# Fitting an antibody to a cold shock domain

How does an antibody grip a surface that water already serves well? This site, on a cold shock domain-containing protein from the Terrabacteria group, mixes polar and charged groups with a few hydrophobic side chains. Every polar group buried there needs a partner in exchange for the water it loses.

Target: MAAAIDDGKITKIKGSDRQTGTVLWYSSARGFGFITSQSGPDVFVHRRAIVDGSILQEGQIVDYVEVAGQKGPQADEVRVRTP

Starting antibody Fv: VH: QVQLQQSGPELVRPGASVKMSCKASGYILTLYYMHWVKQRPGQALEWIGMIYALNGKITLNQKFRGKATLNVDKSSNTAYMQLSSLTSEDSAVYYCARWSPQSAYWGQGTTLTVSS VL: DIQMTQSPASLSASVGETVTITCRASENIDDNLTWYQQKQGKSPQLLVYNAANLAEGVPSRFSGSGSGTQFSLKINSLQPEDFGGYFCQHHFGGQATFGGGTKLEVK

Here is the predicted structure of the unmutated complex.
Amino acid sequence: MAAAIDDGKITKIKGSDRQTGTVLWYSSARGFGFITSQSGPDVFVHRRAIVDGSILQEGQIVDYVEVAGQKGPQADEVRVRTP
Amino acid sequence: QVQLQQSGPELVRPGASVKMSCKASGYILTLYYMHWVKQRPGQALEWIGMIYALNGKITLNQKFRGKATLNVDKSSNTAYMQLSSLTSEDSAVYYCARWSPQSAYWGQGTTLTVSS
Amino acid sequence: DIQMTQSPASLSASVGETVTITCRASENIDDNLTWYQQKQGKSPQLLVYNAANLAEGVPSRFSGSGSGTQFSLKINSLQPEDFGGYFCQHHFGGQATFGGGTKLEVK
């Protein structure tokens, strides 16, 4: 079934490299916030992308995979980084 | 332990500029915001802005655009703020601060007196 | 810009009394409100983060409540060390603004 393997959506996420950033702000009530990236625009984070069960807080250091979204960069596989 | 040590008091004339420092110890500045706050005697705290130490990205309160310039020297783990075109309204205590989850670290403050 | 209105500006109370200080935000800030205590001549000390969470080491007689635009700090059974200044702060949307402060003085 070559078409299922080659459906053109195999690599929607180019980078599998994890990025490190700092939570700019997060609203637990609304379930989203933003992460300051090291070199680009702020990165949107939705609660669904937080995989370690954390509730993000301003100033927390996180790592994540950056993915392209229609309205700008988004974070996926977000984890709070323990020093 | 985390500490923010600020530079000593400044006495300057109107129209001058001043540069004050905030040296961090107990952590590396890189992935943290450094905030700056003004407090005139007997008055409320006033947020000046913040700088992300890794890339130098600055967010300023509109009131301080053209007044405050923020910088970081990563090699010395020190944040700086410069205030320009000083007037008597700039006489205040200035704090640096790092706001972390569940805690807040503040410097001891730098007193600036602008006097003719 | 989001403005913070804190009341009262000053408050006199006796040891053992219960007091409440309020902050109102000009826009919805969810739970992104912080309370500080500031003694004269000293740096601010964190009391409450995210509207209702006590910072480490803060006595349980302090409590924060509220969300959206209306917030309160309550101090039950005042102790001598509780007299001083109190400020609220929002830090929503990558900005910060402080309330005007409350001076809590012994009656």

The structures and binding changes here are computational predictions, unconfirmed by measurement. H: and L: mark the antibody's heavy and light chains, each numbered sequentially; unprefixed residues are the target's. Each trial modifies the baseline, the best design so far.

## Trial 1: H:Y52Q + H:K57N + L:N32Q

What happens with amides at all three positions?

Prediction: The modelled interface deteriorates sharply, leaving no reliable pose. In the baseline, H:Tyr52 hydrogen-bonds to Thr22 and packs against Thr22 and Thr36, H:Lys57 forms a salt bridge with Asp42, and L:Asn32 only grazes Tyr26. Losing the ring, the charge or both may be responsible.

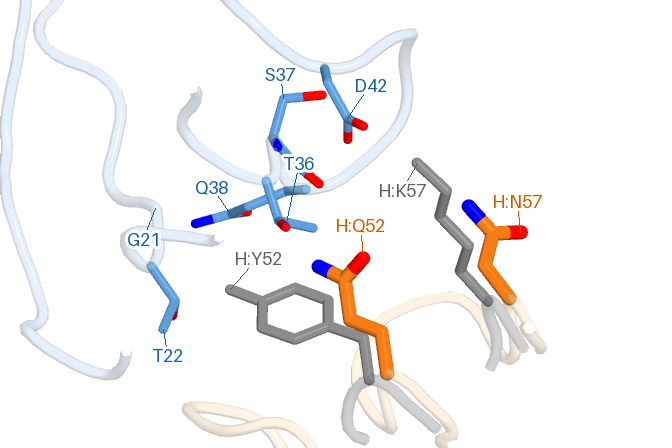
H:Y52Q and H:K57N overlaid on the baseline pose near Thr22, Thr36 and Asp42, with old side chains gray, new ones orange and target residues blue. Throughout, dashed lines are the polar contacts of just the one model drawn; only those that persist from model to model count as bonds in the text.

## Trial 2: L:Y49Q + L:H91Y + L:G94E

How do these light-chain replacements fare?

Prediction: Together they are expected to hurt badly, and the pose becomes uncertain. L:His91 packs and hydrogen-bonds with Glu58, a fit that the longer tyrosine may spoil. Framework L:Tyr49 has no steady contact, while L:Gly94 brushes Leu24 and Trp25, unpromising neighbours for a carboxylate.

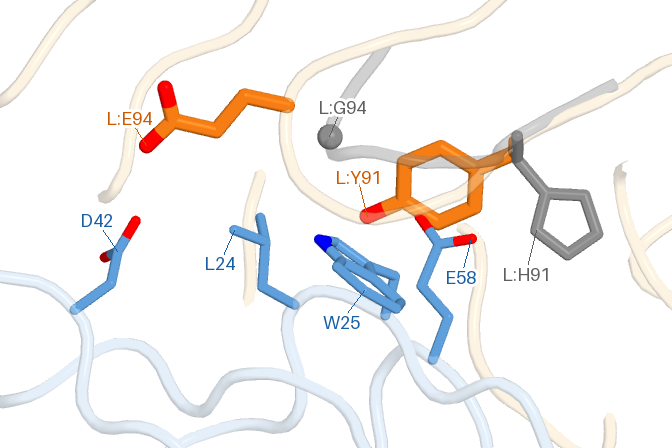
L:H91Y and L:G94E overlaid on the baseline pose near Leu24, Trp25 and Glu58.

## Trial 3: H:N55K

Does a lysine in CDR-H2 matter?

Prediction: Predicted affinity is about unchanged, so the baseline stays. H:Lys55 keeps the asparagine's hydrogen bond to the Ser37 backbone and adds one to the Gly40 backbone. Elsewhere, H:Pro101 stops packing on Gly59, which may offset the addition.

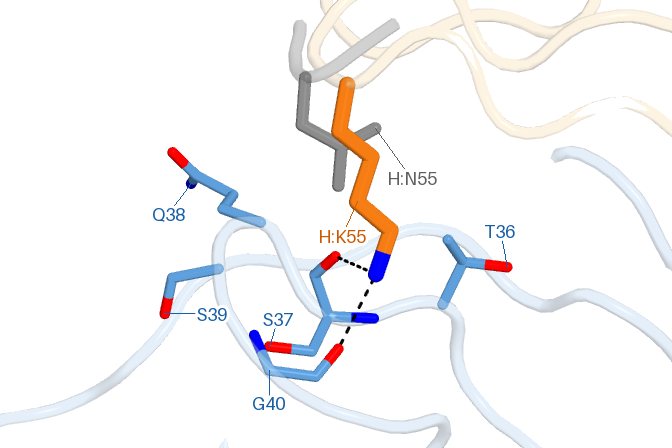
H:N55K beside Ser37 and Gly40.

## Trial 4: H:L31T + H:H35Y + H:P101Q

What follows from changing CDR-H1 and CDR-H3 together?

Prediction: Predicted affinity falls steeply, with no dependable pose. H:Leu31 packs on Thr20 and Ile61, and H:Pro101 on Gln57, Gly59 and Gln60; polar substitutes may cover these patches less well. H:His35 scarcely reaches Glu58, but its replacement cannot be cleared of blame.

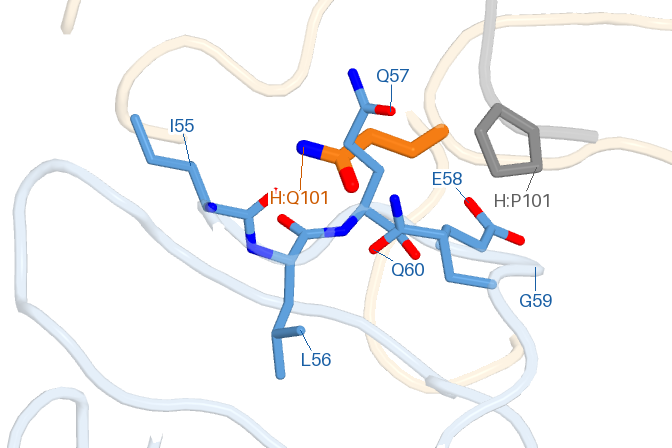
H:P101Q overlaid on the baseline pose near Gln57, Gly59 and Gln60.

## Trial 5: H:Y33N + L:G94M

Suppose one side chain shrinks and another grows?

Prediction: The variant scores far below the baseline and has no convincing pose. H:Tyr33 lies across Thr22, Leu24 and Thr36 and hydrogen-bonds to Thr36. Asparagine probably cannot span that patch, and methionine may crowd the spot where L:Gly94 skims Leu24 and Trp25.

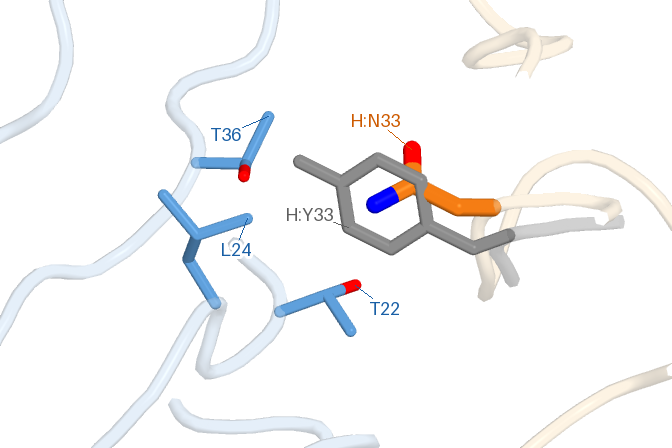
H:Y33N overlaid on the baseline pose near Thr22, Leu24 and Thr36.

## Trial 6: L:D30Q + L:G93S

What about two modest polar replacements?

Prediction: Predicted affinity is much lower, and the pose is unresolved. L:Asp30 hydrogen-bonds to Ser27, and its charge may suit nearby Arg30 better than neutral glutamine does. L:Gly93 hardly meets Trp25, though serine could alter the loop's shape.

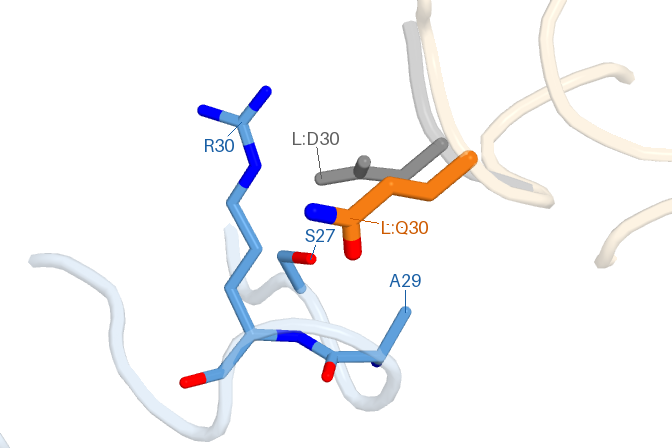
L:D30Q overlaid on the baseline pose near Ser27 and Arg30.

## Trial 7: L:N32S + L:F92Y

How much do a shorter side chain and an extra hydroxyl matter?

Prediction: The pair is expected to hurt greatly, and no trustworthy pose emerges. L:Phe92 packs on Ser27, while L:Asn32 only grazes Tyr26. These contacts do not explain so large a loss.

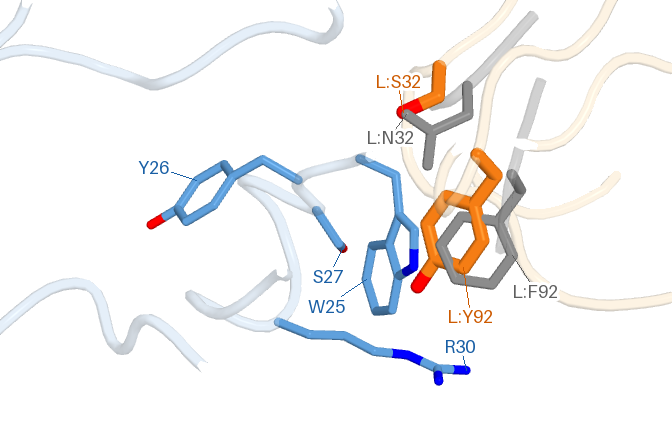
L:F92Y and L:N32S overlaid on the baseline pose near Trp25, Tyr26 and Ser27.

## Trial 8: H:L31F

What does an aromatic ring do here in CDR-H1?

Prediction: The variant scores level with the baseline and is not kept. Phenylalanine preserves leucine's packing on Thr20 and Ile61 and the backbone hydrogen bond to Thr22, while H:Tyr52 gains a bond to the Thr22 backbone. Either hydrophobic shape appears adequate.

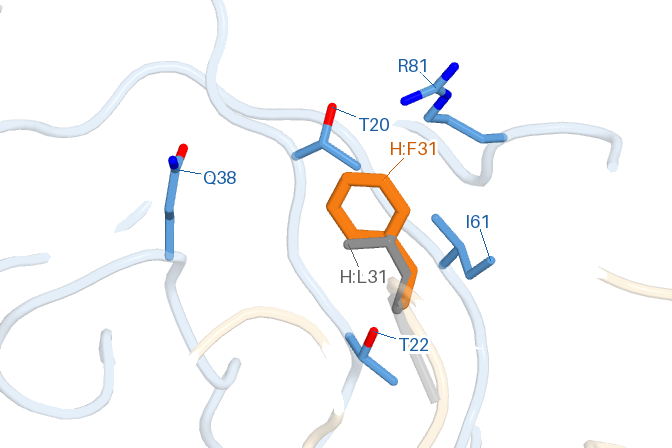
H:L31F beside Thr20, Thr22 and Ile61.

## Trial 9: H:L31G + H:K57Y + H:S100E

What if all three heavy-chain loops change?

Prediction: The modelled interface deteriorates severely, losing any clear pose. Glycine lacks the side chain with which H:Leu31 covers Ile61, and tyrosine cannot reproduce H:Lys57's salt bridge. Replacing H:Ser100 also puts negative charge near Glu58. Any of these could contribute.

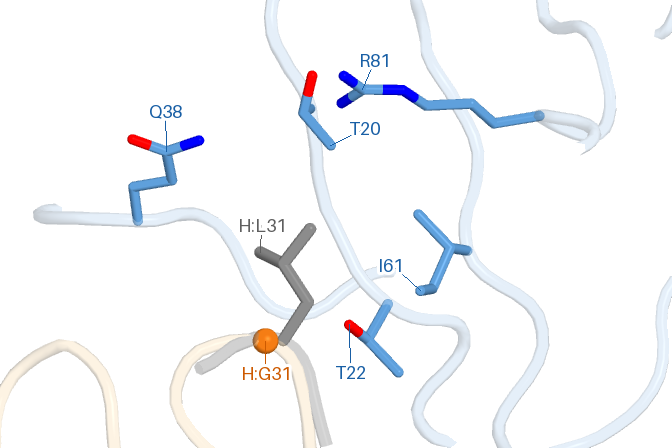
H:L31G overlaid on the baseline pose near Thr20 and Ile61.

## Trial 10: H:Y52N

Can asparagine stand in for tyrosine in CDR-H2?

Prediction: Predicted affinity falls drastically, and no pose is credible. This single replacement isolates H:Tyr52. A short amide can hydrogen-bond, but probably cannot match the tyrosine's reach to Thr22 or its packing across Thr22 and Thr36.

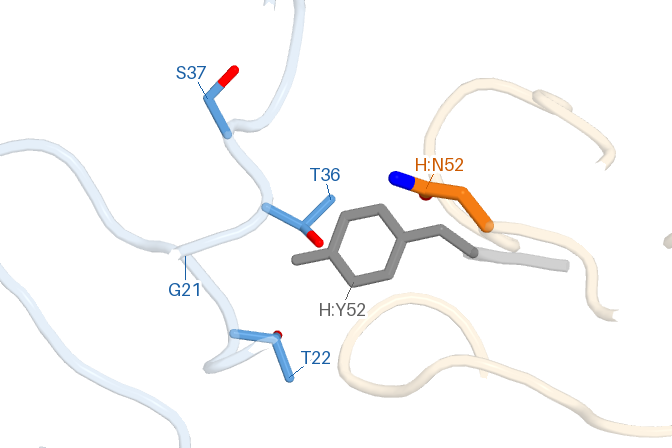
H:Y52N overlaid on the baseline pose near Thr22 and Thr36.

## Trial 11: H:N55K + H:S100V + L:G93R

How does the CDR-H2 lysine behave in company?

Prediction: Predicted affinity rises, and all three replacements enter the baseline. H:Lys55 again bonds to the Ser37 and Gly40 backbones. H:Val100 brushes Gly59, where serine brushed Glu58. L:Arg93 packs on Trp25, which glycine hardly reached, despite the like charge of nearby Arg30. Since H:N55K alone is neutral, the gain probably needs at least one of its companions.

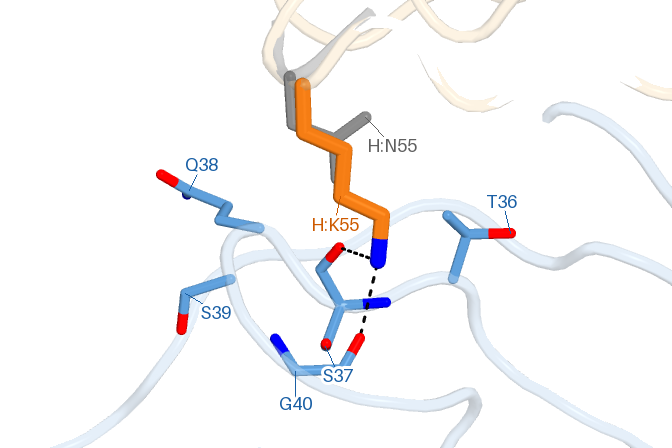
H:N55K beside Ser37, Gln38 and Gly40.

## Trial 12: H:W99F

Does ring size matter in CDR-H3?

Prediction: The modelled interface is essentially as good as before, and H:Trp99 stays. Both rings make only glancing contact with Gly59, so this position seems to contribute little directly.

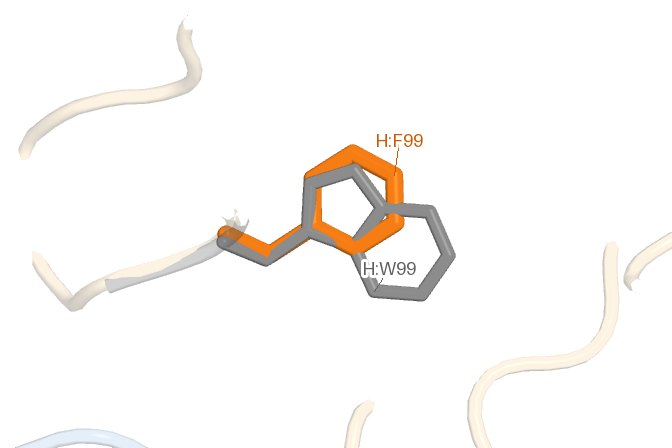
H:W99F, with no target residue close enough to be drawn.

## Trial 13: L:R93W

What comes of trading arginine for tryptophan in CDR-L3?

Prediction: The replacement is expected to hurt severely, with no settled pose. It removes the like-charge pairing with Arg30, but also the side chain packed on Trp25. Perhaps flexible arginine fits where a broad, rigid ring cannot.

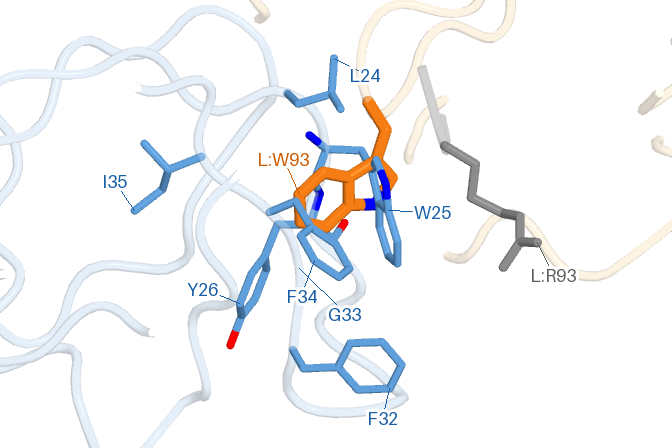
L:R93W overlaid on the baseline pose near Leu24, Trp25 and Tyr26.

## Trial 14: H:P101G

What if proline gives way to glycine in CDR-H3?

Prediction: The modelled interface improves, making this the new baseline. Proline's packing on Gln57 and Gln60 is exchanged for a backbone-to-backbone hydrogen bond with Glu58. H:Val100 now packs on Gly59 and Gln60, and H:Lys55 on Gln38. Glycine offers flexibility and a backbone NH that proline lacks, which plausibly lets the loop settle closer.

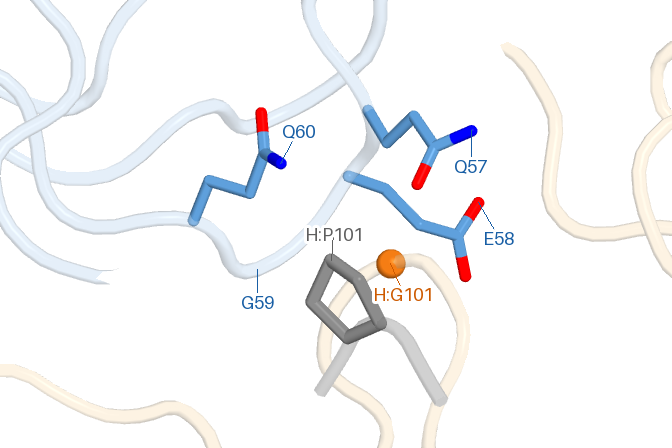
H:P101G beside Gln57, Glu58, Gly59 and Gln60.

## Trial 15: H:V100K

How does a positive charge fare next door?

Prediction: Predicted affinity is lower, so valine stays. Lysine still packs on Gly59 and Gln60, but H:Tyr33 loses its packing on Thr22. The longer, charged side chain may shift how the antibody sits.

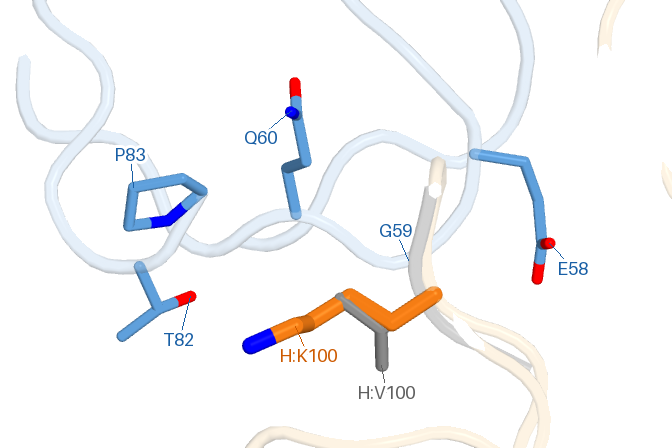
H:V100K beside Glu58, Gly59 and Gln60.

## Trial 16: H:L54G + H:V100S + H:G101E

What do two smaller residues and an acid bring?

Prediction: The variant scores far below the baseline, without a reliable pose. It removes the side chains of H:Leu54, packed on Gln38, and H:Val100, packed on Gly59 and Gln60. Glutamate replaces H:Gly101 right beside Glu58, inviting repulsion. Their separate costs are unknown.

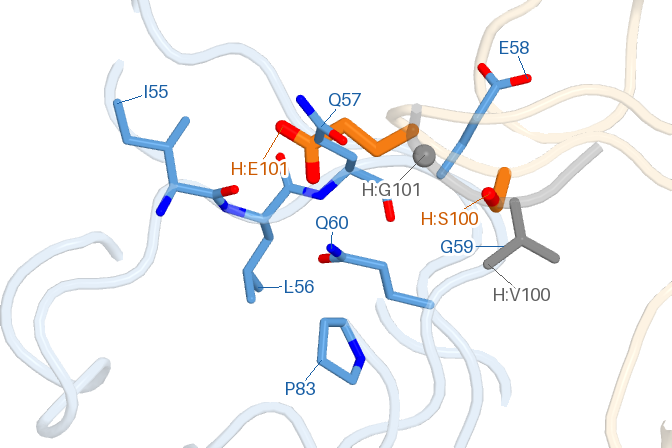
H:V100S and H:G101E overlaid on the baseline pose near Glu58, Gly59 and Gln60.

## Trial 17: H:A53P + H:Q102G

What happens when one loop gains proline and another glycine?

Prediction: Together they are expected to help, and both are kept. Neither alanine nor proline at H:53 contacts the target steadily, H:Gly102 retains glutamine's backbone hydrogen bond to Gln57, and H:Lys55 stops packing on Gln38. The contacts do not explain the gain; altered loop conformations might.

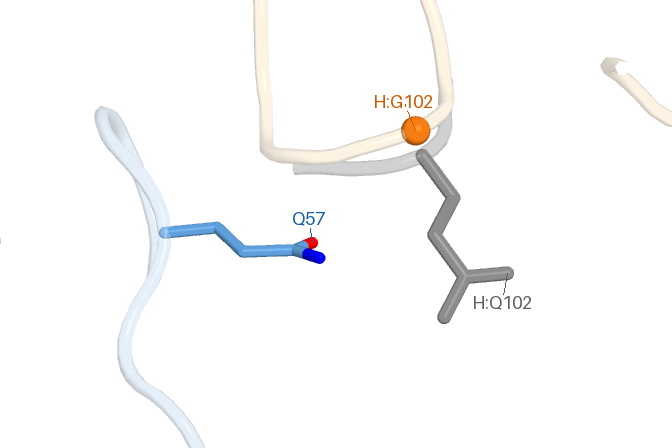
H:Q102G beside Gln57.

## What does this target want?

The best design carries H:A53P + H:N55K + H:S100V + H:P101G + H:Q102G + L:G93R. Its predicted affinity is far higher than the starting antibody's, and its pose is modelled with confidence.

Final antibody Fv: VH: QVQLQQSGPELVRPGASVKMSCKASGYILTLYYMHWVKQRPGQALEWIGMIYPLKGKITLNQKFRGKATLNVDKSSNTAYMQLSSLTSEDSAVYYCARWVGGSAYWGQGTTLTVSS VL: DIQMTQSPASLSASVGETVTITCRASENIDDNLTWYQQKQGKSPQLLVYNAANLAEGVPSRFSGSGSGTQFSLKINSLQPEDFGGYFCQHHFRGQATFGGGTKLEVK

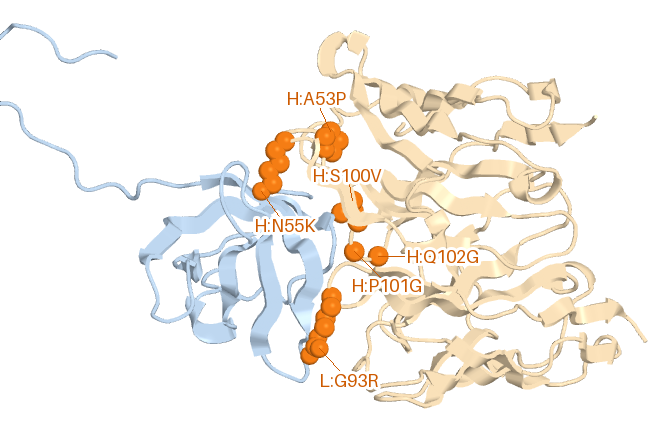
The final complex, with the target pale blue, the antibody pale orange and side chains that differ from the start shown as orange spheres.

On the strands, the predictions favor tyrosines that both pack and hydrogen-bond around Thr22 and Thr36: H:Tyr52, tested alone, and probably H:Tyr33. Ile61 takes a hydrophobic partner at H:31, either leucine or phenylalanine.

Along Gln57 to Gln60, they favor compact H:Val100 followed by glycines that hydrogen-bond through the backbone, with the clearest evidence for H:Gly101. At Trp25, the favored design packs L:Phe92 and flexible L:Arg93. It also pairs H:Lys57 with Asp42, L:Asp30 with Ser27 and Arg30, and L:His91 with Glu58, though these three positions are only ever changed alongside others.

The predictions argue against asparagine at H:52, tryptophan at L:93 and lysine at H:100 and, less certainly, against breaking those polar pairs or placing acids beside Glu58.